Student: The target is the bacterial small ribosomal subunit protein bS20.

Target sequence: MPHRKSAFKHLRADEKKRQRNRAIKSAVKTAIKKVEQAIAEGDVEKAQMLFREAVSKLDRAAQKGVIKKGTAARKKSRLAHKLNKLIAQQQAAQAQETQAA

Starting binder: PAPAARAIRRRNPILYEIMRDRLGDLFDEHPPDAPPTEAQAEAQVRKLRGDDPEIIAAYLELYRAVRAERARQ

Predicted structure:
Amino acid sequence: MPHRKSAFKHLRADEKKRQRNRAIKSAVKTAIKKVEQAIAEGDVEKAQMLFREAVSKLDRAAQKGVIKKGTAARKKSRLAHKLNKLIAQQQAAQAQETQAA
Amino acid sequence: PAPAARAIRRRNPILYEIMRDRLGDLFDEHPPDAPPTEAQAEAQVRKLRGDDPEIIAAYLELYRAVRAERARQ
Repeated sequence: MPHRKSAFKHLRADEKKRQRNRAIKSAVKTAIKKVEQAIAEGDVEKAQMLFREAVSKLDRAAQKGVIKKGTAARKKSRLAHKLNKLIAQQQAAQAQETQAA
Repeated sequence: PAPAARAIRRRNPILYEIMRDRLGDLFDEHPPDAPPTEAQAEAQVRKLRGDDPEIIAAYLELYRAVRAERARQ
């Protein structure tokens, strides 16, 4: 006799948890893609708004243990880096908006 | 060996970084013994920038480099 009822419940519970975690990961992935798309379009205001939403989703996913806190920090840092490059590029095009020391 | 990728890196370094990050994530989503296919990588870049042939070529050049690098590890 291969399996008992408690073993089947345990396997089904593990699958349900994996499905929930995949859904949370998918939502995080979509939020990141939206920021990157806005950055690729050159839309600073849209990218900044979507960045705040992506940060919130990344932090919540890390708090729930769906992703590691280090992974969330790295993805936030990479998004911020790309966004800051876009802002700097736009400021350089305006010629007078470089930093003053 | 990588003319389209080099041209995009020079012309649009932000897009180049986006492409690098998306490829890294694509490979991380697959087991090492079943890496993503070139068709999956092409579908991904078409969602980002549509049918621009230079951008698609650059992305596939990067895909092949990443695949070769990961196969050595």

All structures here are computed models, and the binding outcomes are predictions drawn from them, not measurements.

The binder's Glu29 forms a salt bridge with the target's Lys29. If we swap glutamate 29 to arginine, does binding suffer?

Tutor: Yes, predicted binding suffers badly, and the binder has no reliable placement on the target. The likely cause is that an attractive pair becomes two positive charges facing each other. The starting binder remains the parent, the best design so far, on which the next step builds.

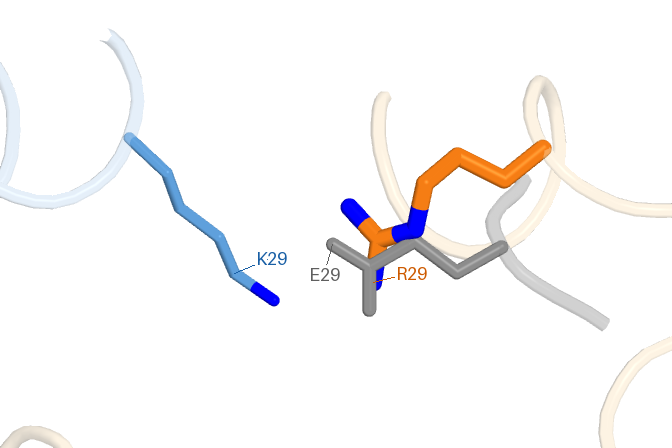
Glutamate 29 to arginine beside target Lys29, with the old side chain gray, the new one orange and target residues blue. These views use one predicted model apiece and draw its polar contacts as dashes; the discussion ignores those that don't recur across predictions.

Student: The binder's Arg22 pairs with target Glu36, lies against Lys33 and hydrogen-bonds to that lysine's backbone, while its Gly24 has no lasting contact. What's the likely effect of arginine 22 to threonine together with glycine 24 to aspartate?

Tutor: A predicted gain in binding, so this becomes the parent. Thr22 only grazes Glu36, but Asp24 forms a salt bridge with target Arg78. The new bridge may outweigh the lost one, though this step alone cannot separate the two swaps.

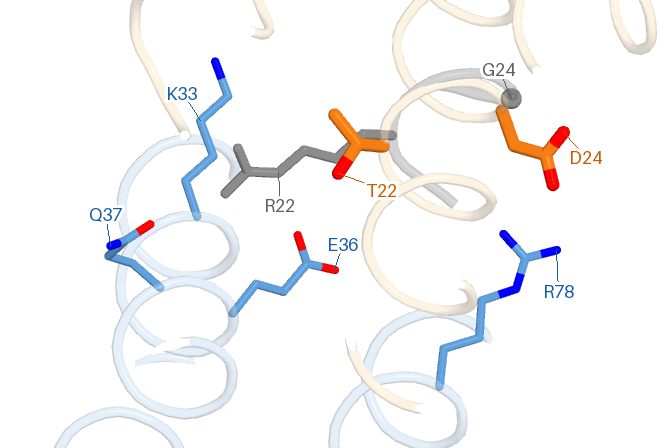
Arginine 22 to threonine and glycine 24 to aspartate, with target Lys33, Glu36, Gln37 and Arg78.

Student: Leu48, in the binder's third helix, just brushes target Lys33 and Gln37. Does leucine 48 to aspartate tend to improve or spoil binding?

Tutor: It tends to improve it in the models, and the swap is carried forward. Asp48 makes a salt bridge with Lys33, so a carboxylate probably makes better use of that positive neighbor than a loosely placed hydrocarbon does.

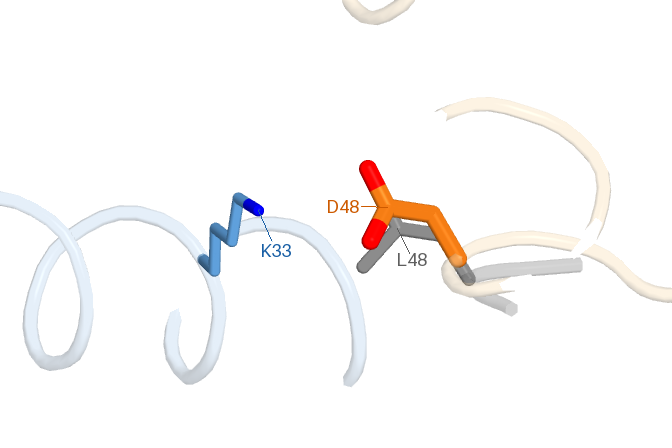
Leucine 48 to aspartate, with target Lys33.

Student: With Asp48 now paired to target Lys33, does the binder bind better with aspartate 48 to methionine?

Tutor: No, it is predicted to bind far worse. Methionine loses the bridge and only skims target Gln37, which suggests that charge matters more here than bulk. The parent keeps Asp48.

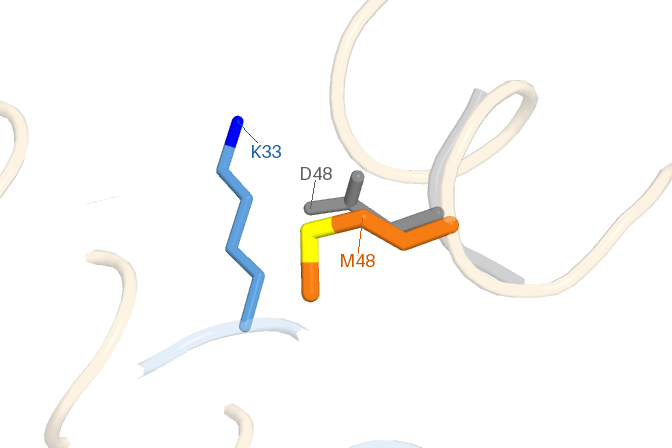
Aspartate 48 to methionine, with target Lys33.

Student: Ile14, in the binder's second helix, rests against target Lys85 and Leu86. Which direction does binding move with isoleucine 14 to histidine?

Tutor: Sharply downward in the prediction, so Ile14 stays. The modeled complex is too uncertain to read contacts from. Presumably a polar ring is a poor substitute for isoleucine against a leucine and the hydrocarbon stem of a lysine.

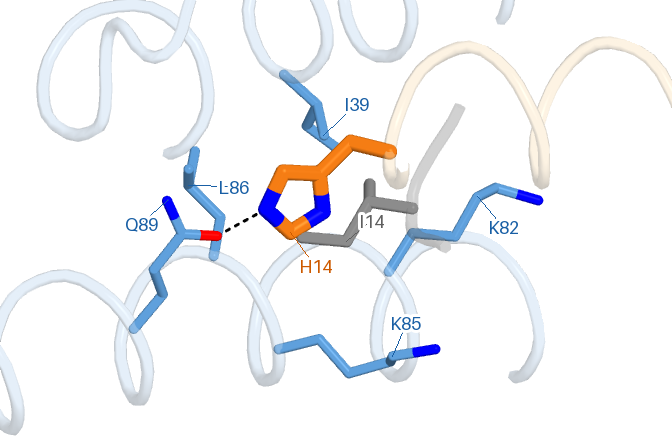
Isoleucine 14 to histidine, with target Ile39, Lys82, Lys85, Leu86 and Gln89.

Student: The parent's Thr22 hardly reaches target Glu36. If we swap threonine 22 to glutamine, does binding suffer?

Tutor: No, it is expected to hold steady. The longer glutamine hydrogen-bonds to Glu36, but that may be worth little more than the bonds to water it replaces. The parent is unchanged.

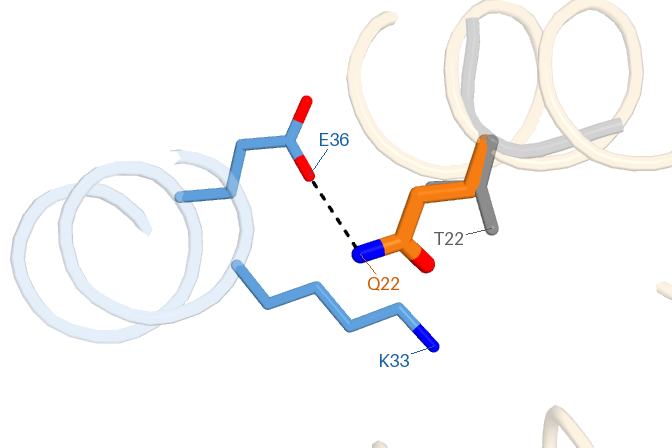
Threonine 22 to glutamine, with target Lys33 and Glu36.

Student: Arg49, in the parent's third helix, hydrogen-bonds to target Gln37. What's the likely effect of arginine 49 to lysine?

Tutor: A loss in predicted binding, so Arg49 stays. Lysine keeps the positive charge but holds no consistent contact with the target. Arginine's longer reach and broader set of hydrogen-bond donors are probably what count.

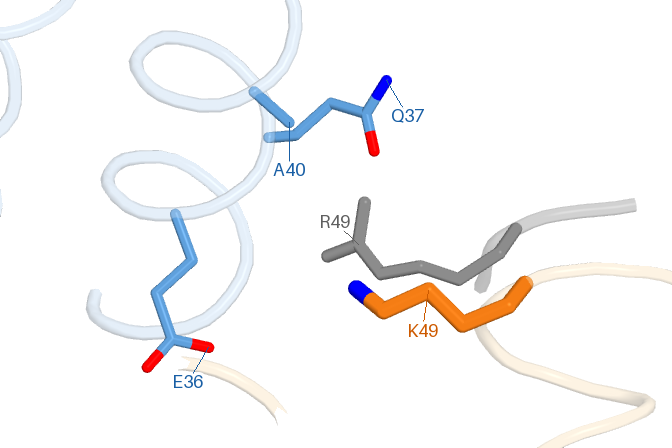
Arginine 49 to lysine, with target Glu36, Gln37 and Ala40.

Student: The binder's Asp25 forms a salt bridge with target Lys75. Does aspartate 25 to glutamate tend to improve or spoil binding?

Tutor: It spoils predicted binding severely, and Asp25 is kept. Glu25 still pairs with Lys75, but other binder residues lose out: Asp21 no longer lies against target Arg78, and Asp24 and Asp28 lose their bridges to target Arg78 and Arg74, respectively. One extra methylene may push this whole acidic stretch out of alignment.

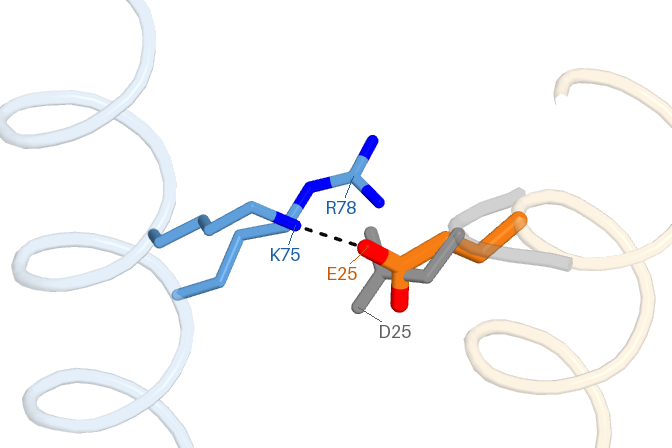
Aspartate 25 to glutamate, with target Lys75 and Arg78.

Student: Returning to Arg49 and its hydrogen bond to target Gln37, does the binder bind better with arginine 49 to phenylalanine?

Tutor: No, the prediction is much worse, with no trustworthy arrangement of the complex. Phenylalanine's side chain cannot donate that hydrogen bond, which plausibly contributes. The parent stands.

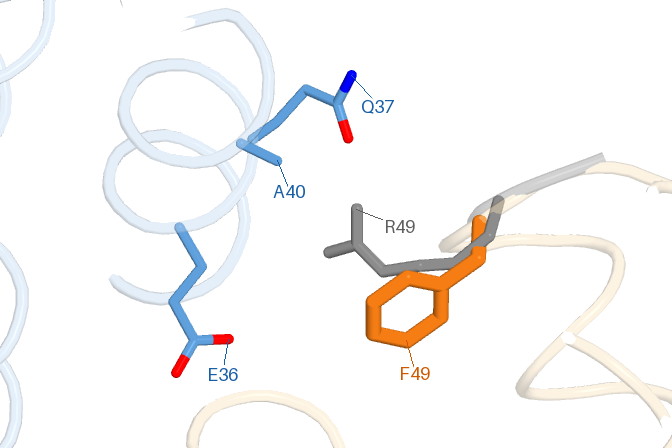
Arginine 49 to phenylalanine, laid onto the parent's pose, with target Glu36, Gln37 and Ala40.

Student: The binder's Thr22 still makes only glancing contact with target Glu36. Which direction does binding move with threonine 22 to arginine?

Tutor: Upward in the models, making this the new parent. Arg22 again lies along target Lys33 and Glu36 and forms a salt bridge with the glutamate. This suggests that the earlier double swap owes its gain to Asp24, although Asp48 has since joined the design, so the comparison is imperfect.

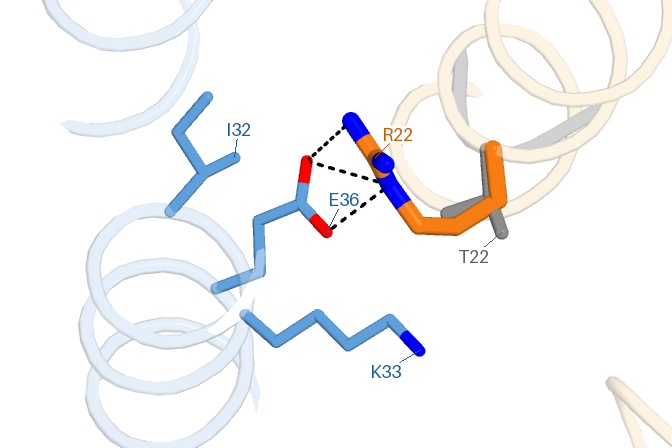
Threonine 22 to arginine, with target Ile32, Lys33 and Glu36.

Student: The binder's Arg22 and Glu29 now pair with target Glu36 and Lys29, respectively. If we combine arginine 22 to lysine with glutamate 29 to arginine, does binding suffer?

Tutor: Yes, computed binding falls steeply, and the binder's position becomes uncertain. Neither swap is kept. The charge reversal at 29 is damaging alone in the starting binder and could be enough here, so this step says little about Lys22.

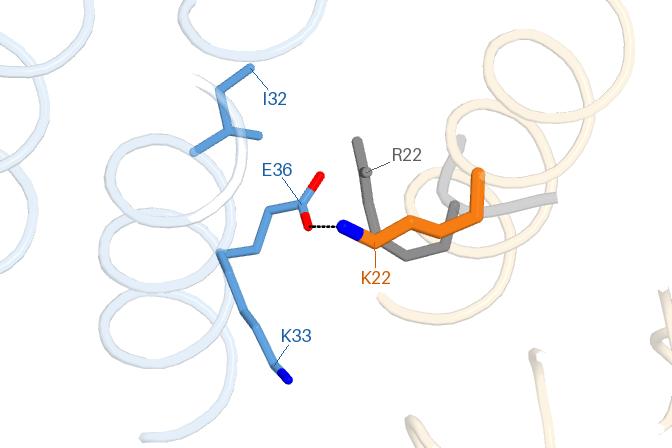
Arginine 22 to lysine, one of the paired swaps, with target Ile32, Lys33 and Glu36.

Student: What's the likely effect of arginine 49 to serine, at the binder position that hydrogen-bonds to target Gln37?

Tutor: A large predicted loss, so the parent keeps arginine. Ser49 finds no regular partner on the target. Its hydroxyl can form hydrogen bonds, but the side chain is probably too short to span the gap.

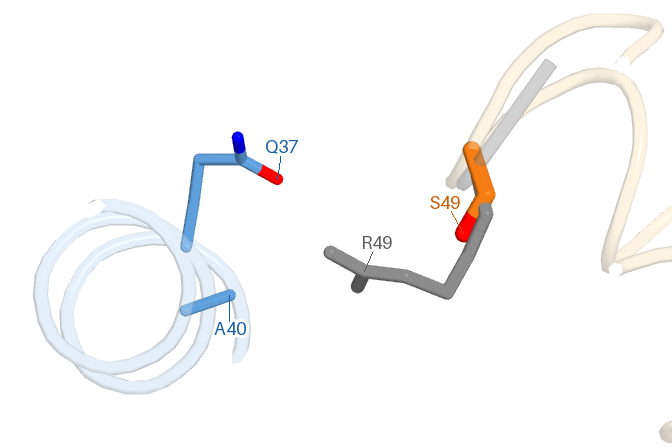
Arginine 49 to serine, with target Gln37 and Ala40.

Student: The binder's Glu17 meets three target residues, hydrogen-bonding to His81, leaning on Lys82 and forming a salt bridge with Lys85. Does glutamate 17 to leucine tend to improve or spoil binding?

Tutor: It tends to spoil it in the prediction, and Glu17 stays. Leucine still sits against Lys82 but gives up both polar interactions. It seems to stand in for glutamate's carbon stem while offering nothing in place of the charged tip.

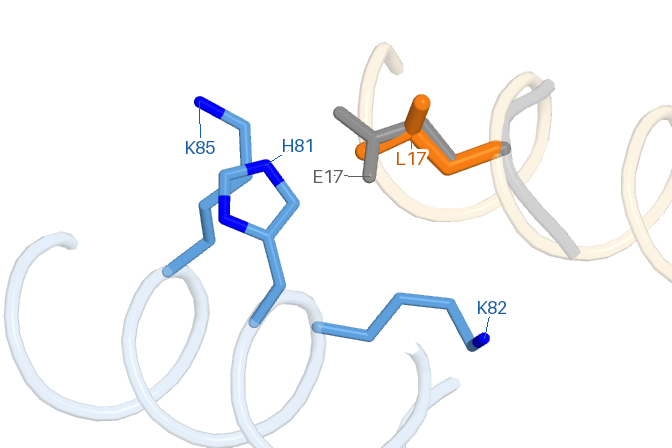
Glutamate 17 to leucine, with target His81, Lys82 and Lys85.

Student: Next door, Ile18 nestles against target Glu36 and Lys82. Does the binder bind better with isoleucine 18 to histidine?

Tutor: No, modeled binding is far worse, and no dependable binding geometry emerges. Although both target residues are charged, their stems are nonpolar and probably suit isoleucine better than a flat, polar ring. Ile18 is retained.

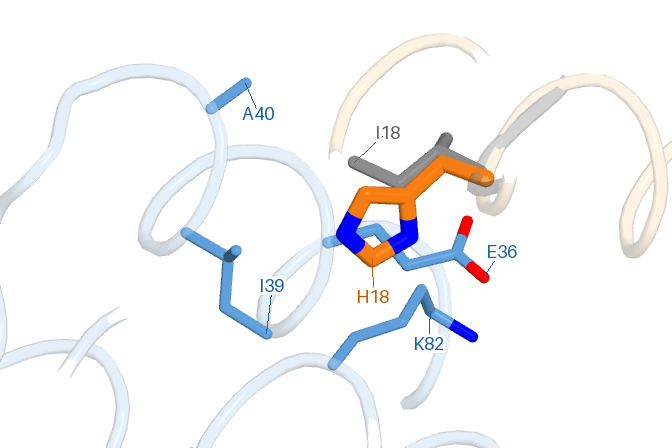
Isoleucine 18 to histidine, laid onto the parent's pose, with target Glu36, Ile39, Ala40 and Lys82.

Student: The binder's Arg22 lies along target Lys33 and Glu36, bridging to the latter. Which direction does binding move with arginine 22 to lysine alone?

Tutor: Steeply downward, by prediction, so Arg22 stays. Lysine keeps both the salt bridge and the close fit with Glu36, but loses contact with Lys33, and the binder's Lys47 now sits near that positive target residue. Binder Asp21 is no longer close to the like-charged Glu36, which apparently does not compensate. Arginine's shape may help seat the binder in a way that charge alone cannot.

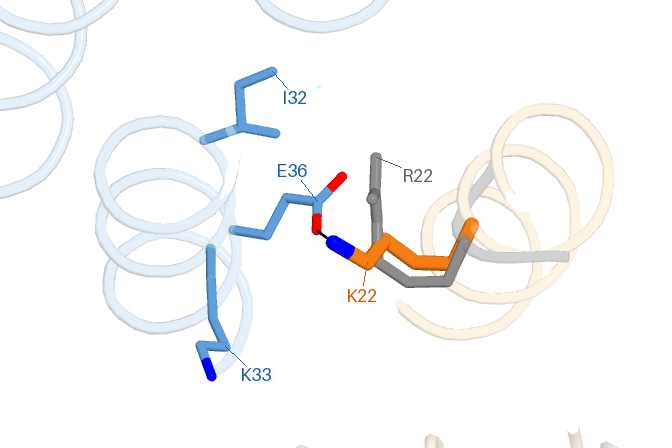
Arginine 22 to lysine, with target Ile32, Lys33 and Glu36.

Student: The binder's Asp21 rests on target Arg78 and bridges to both Arg78 and Lys82, despite the nearby Glu36. Its Arg49 bonds to target Gln37. If we combine aspartate 21 to serine with arginine 49 to glutamine, does binding suffer?

Tutor: Yes, it is predicted to suffer greatly, and the models cannot place the binder with any certainty. Serine lacks the charge for the two bridges, and glutamine may fall short of Gln37, but the blame cannot be divided between them. Both swaps are dropped.

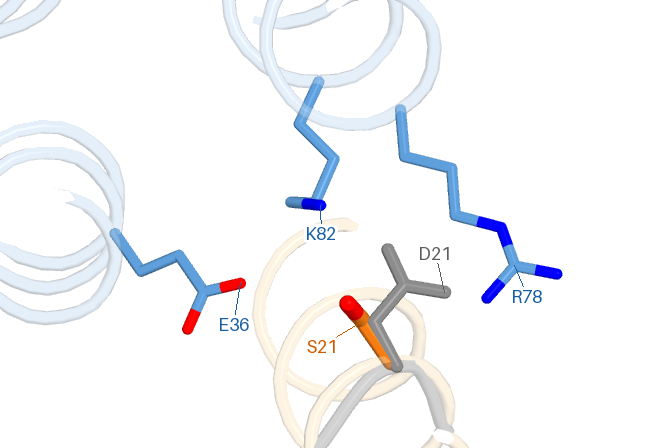
Aspartate 21 to serine, laid onto the parent's pose, with target Glu36, Arg78 and Lys82.

Student: What's the likely effect of aspartate 21 to glutamate, which keeps the charge that pairs with target Arg78 and Lys82?

Tutor: A large loss in computed binding, so Asp21 stays. Glu21 still bridges to Lys82 and touches Arg78, but no longer forms a salt bridge with that arginine. The binder's Asp24 and Asp28 lose their bridges too, and its Arg22 fits less closely against target Glu36. As at position 25, extra length seems to disturb the surrounding network.

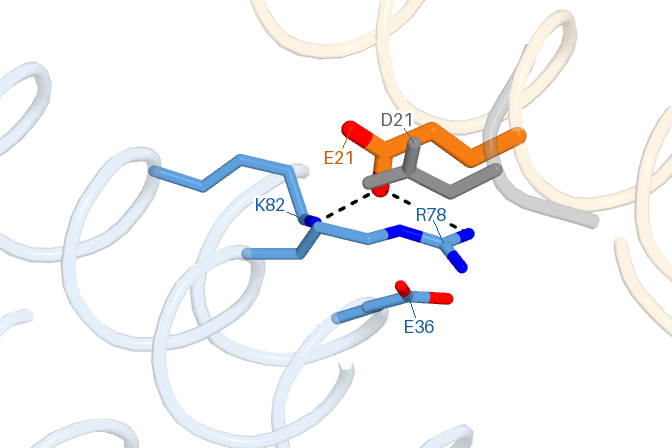
Aspartate 21 to glutamate, with target Glu36, Arg78 and Lys82.

Student: The parent's Asp48 sits against target Lys33 and forms a salt bridge with it. Does aspartate 48 to serine tend to improve or spoil binding?

Tutor: It spoils predicted binding by a wide margin, and Asp48 is kept. Serine makes no persistent target contact. With leucine and methionine also trailing aspartate, the negative charge looks like the useful feature here.

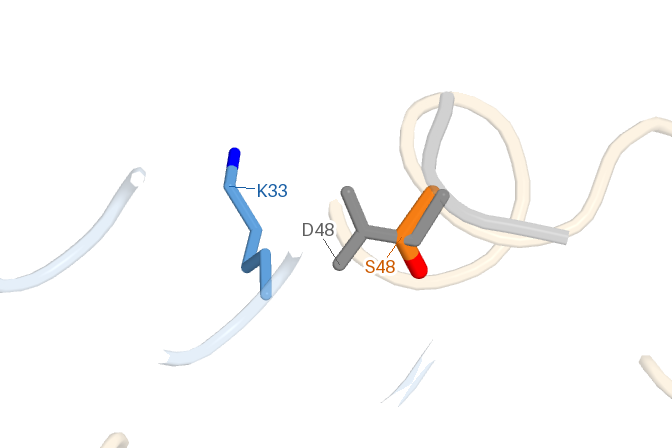
Aspartate 48 to serine, with target Lys33.

Student: Which design comes out best overall?

Tutor: The current parent, which is predicted to bind far better than the start. It carries glycine 24 to aspartate and leucine 48 to aspartate, with the starting arginine back at position 22.

Final binder: PAPAARAIRRRNPILYEIMRDRLDDLFDEHPPDAPPTEAQAEAQVRKDRGDDPEIIAAYLELYRAVRAERARQ

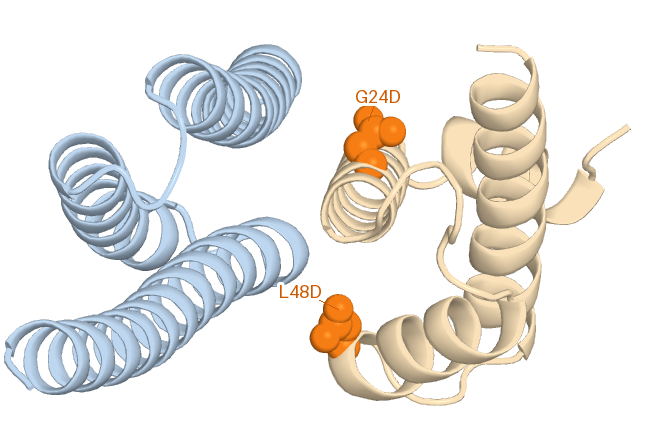
The whole final complex, with the target pale blue, the binder pale orange and side chains that differ from the start as orange spheres.

Student: So what does this target want from a binder?

Tutor: The predictions favor an acidic face matched to the target's basic helices. Along the binder's second helix, Glu17 pairs with target Lys85, Asp21 with Arg78 and Lys82, Asp24 with Arg78, Asp25 with Lys75, Asp28 with Arg74, and Glu29 with Lys29. From the third helix, Asp48 pairs with target Lys33.

They also favor nonpolar side chains at binder positions 14 and 18, where isoleucines cover target Leu86 and the stems of charged residues, and arginines at 22 and 49 to reach target Glu36 and Gln37.

The models argue against reversing the charge at binder position 29, removing it at 17 or 48, putting histidine at 14 or 18, and placing a small or aromatic residue at 49. Even swaps that preserve charge fare poorly: aspartate beats glutamate at 21 and 25, and arginine beats lysine at 22 and 49. The favored side chains match this target in length and shape as well as charge.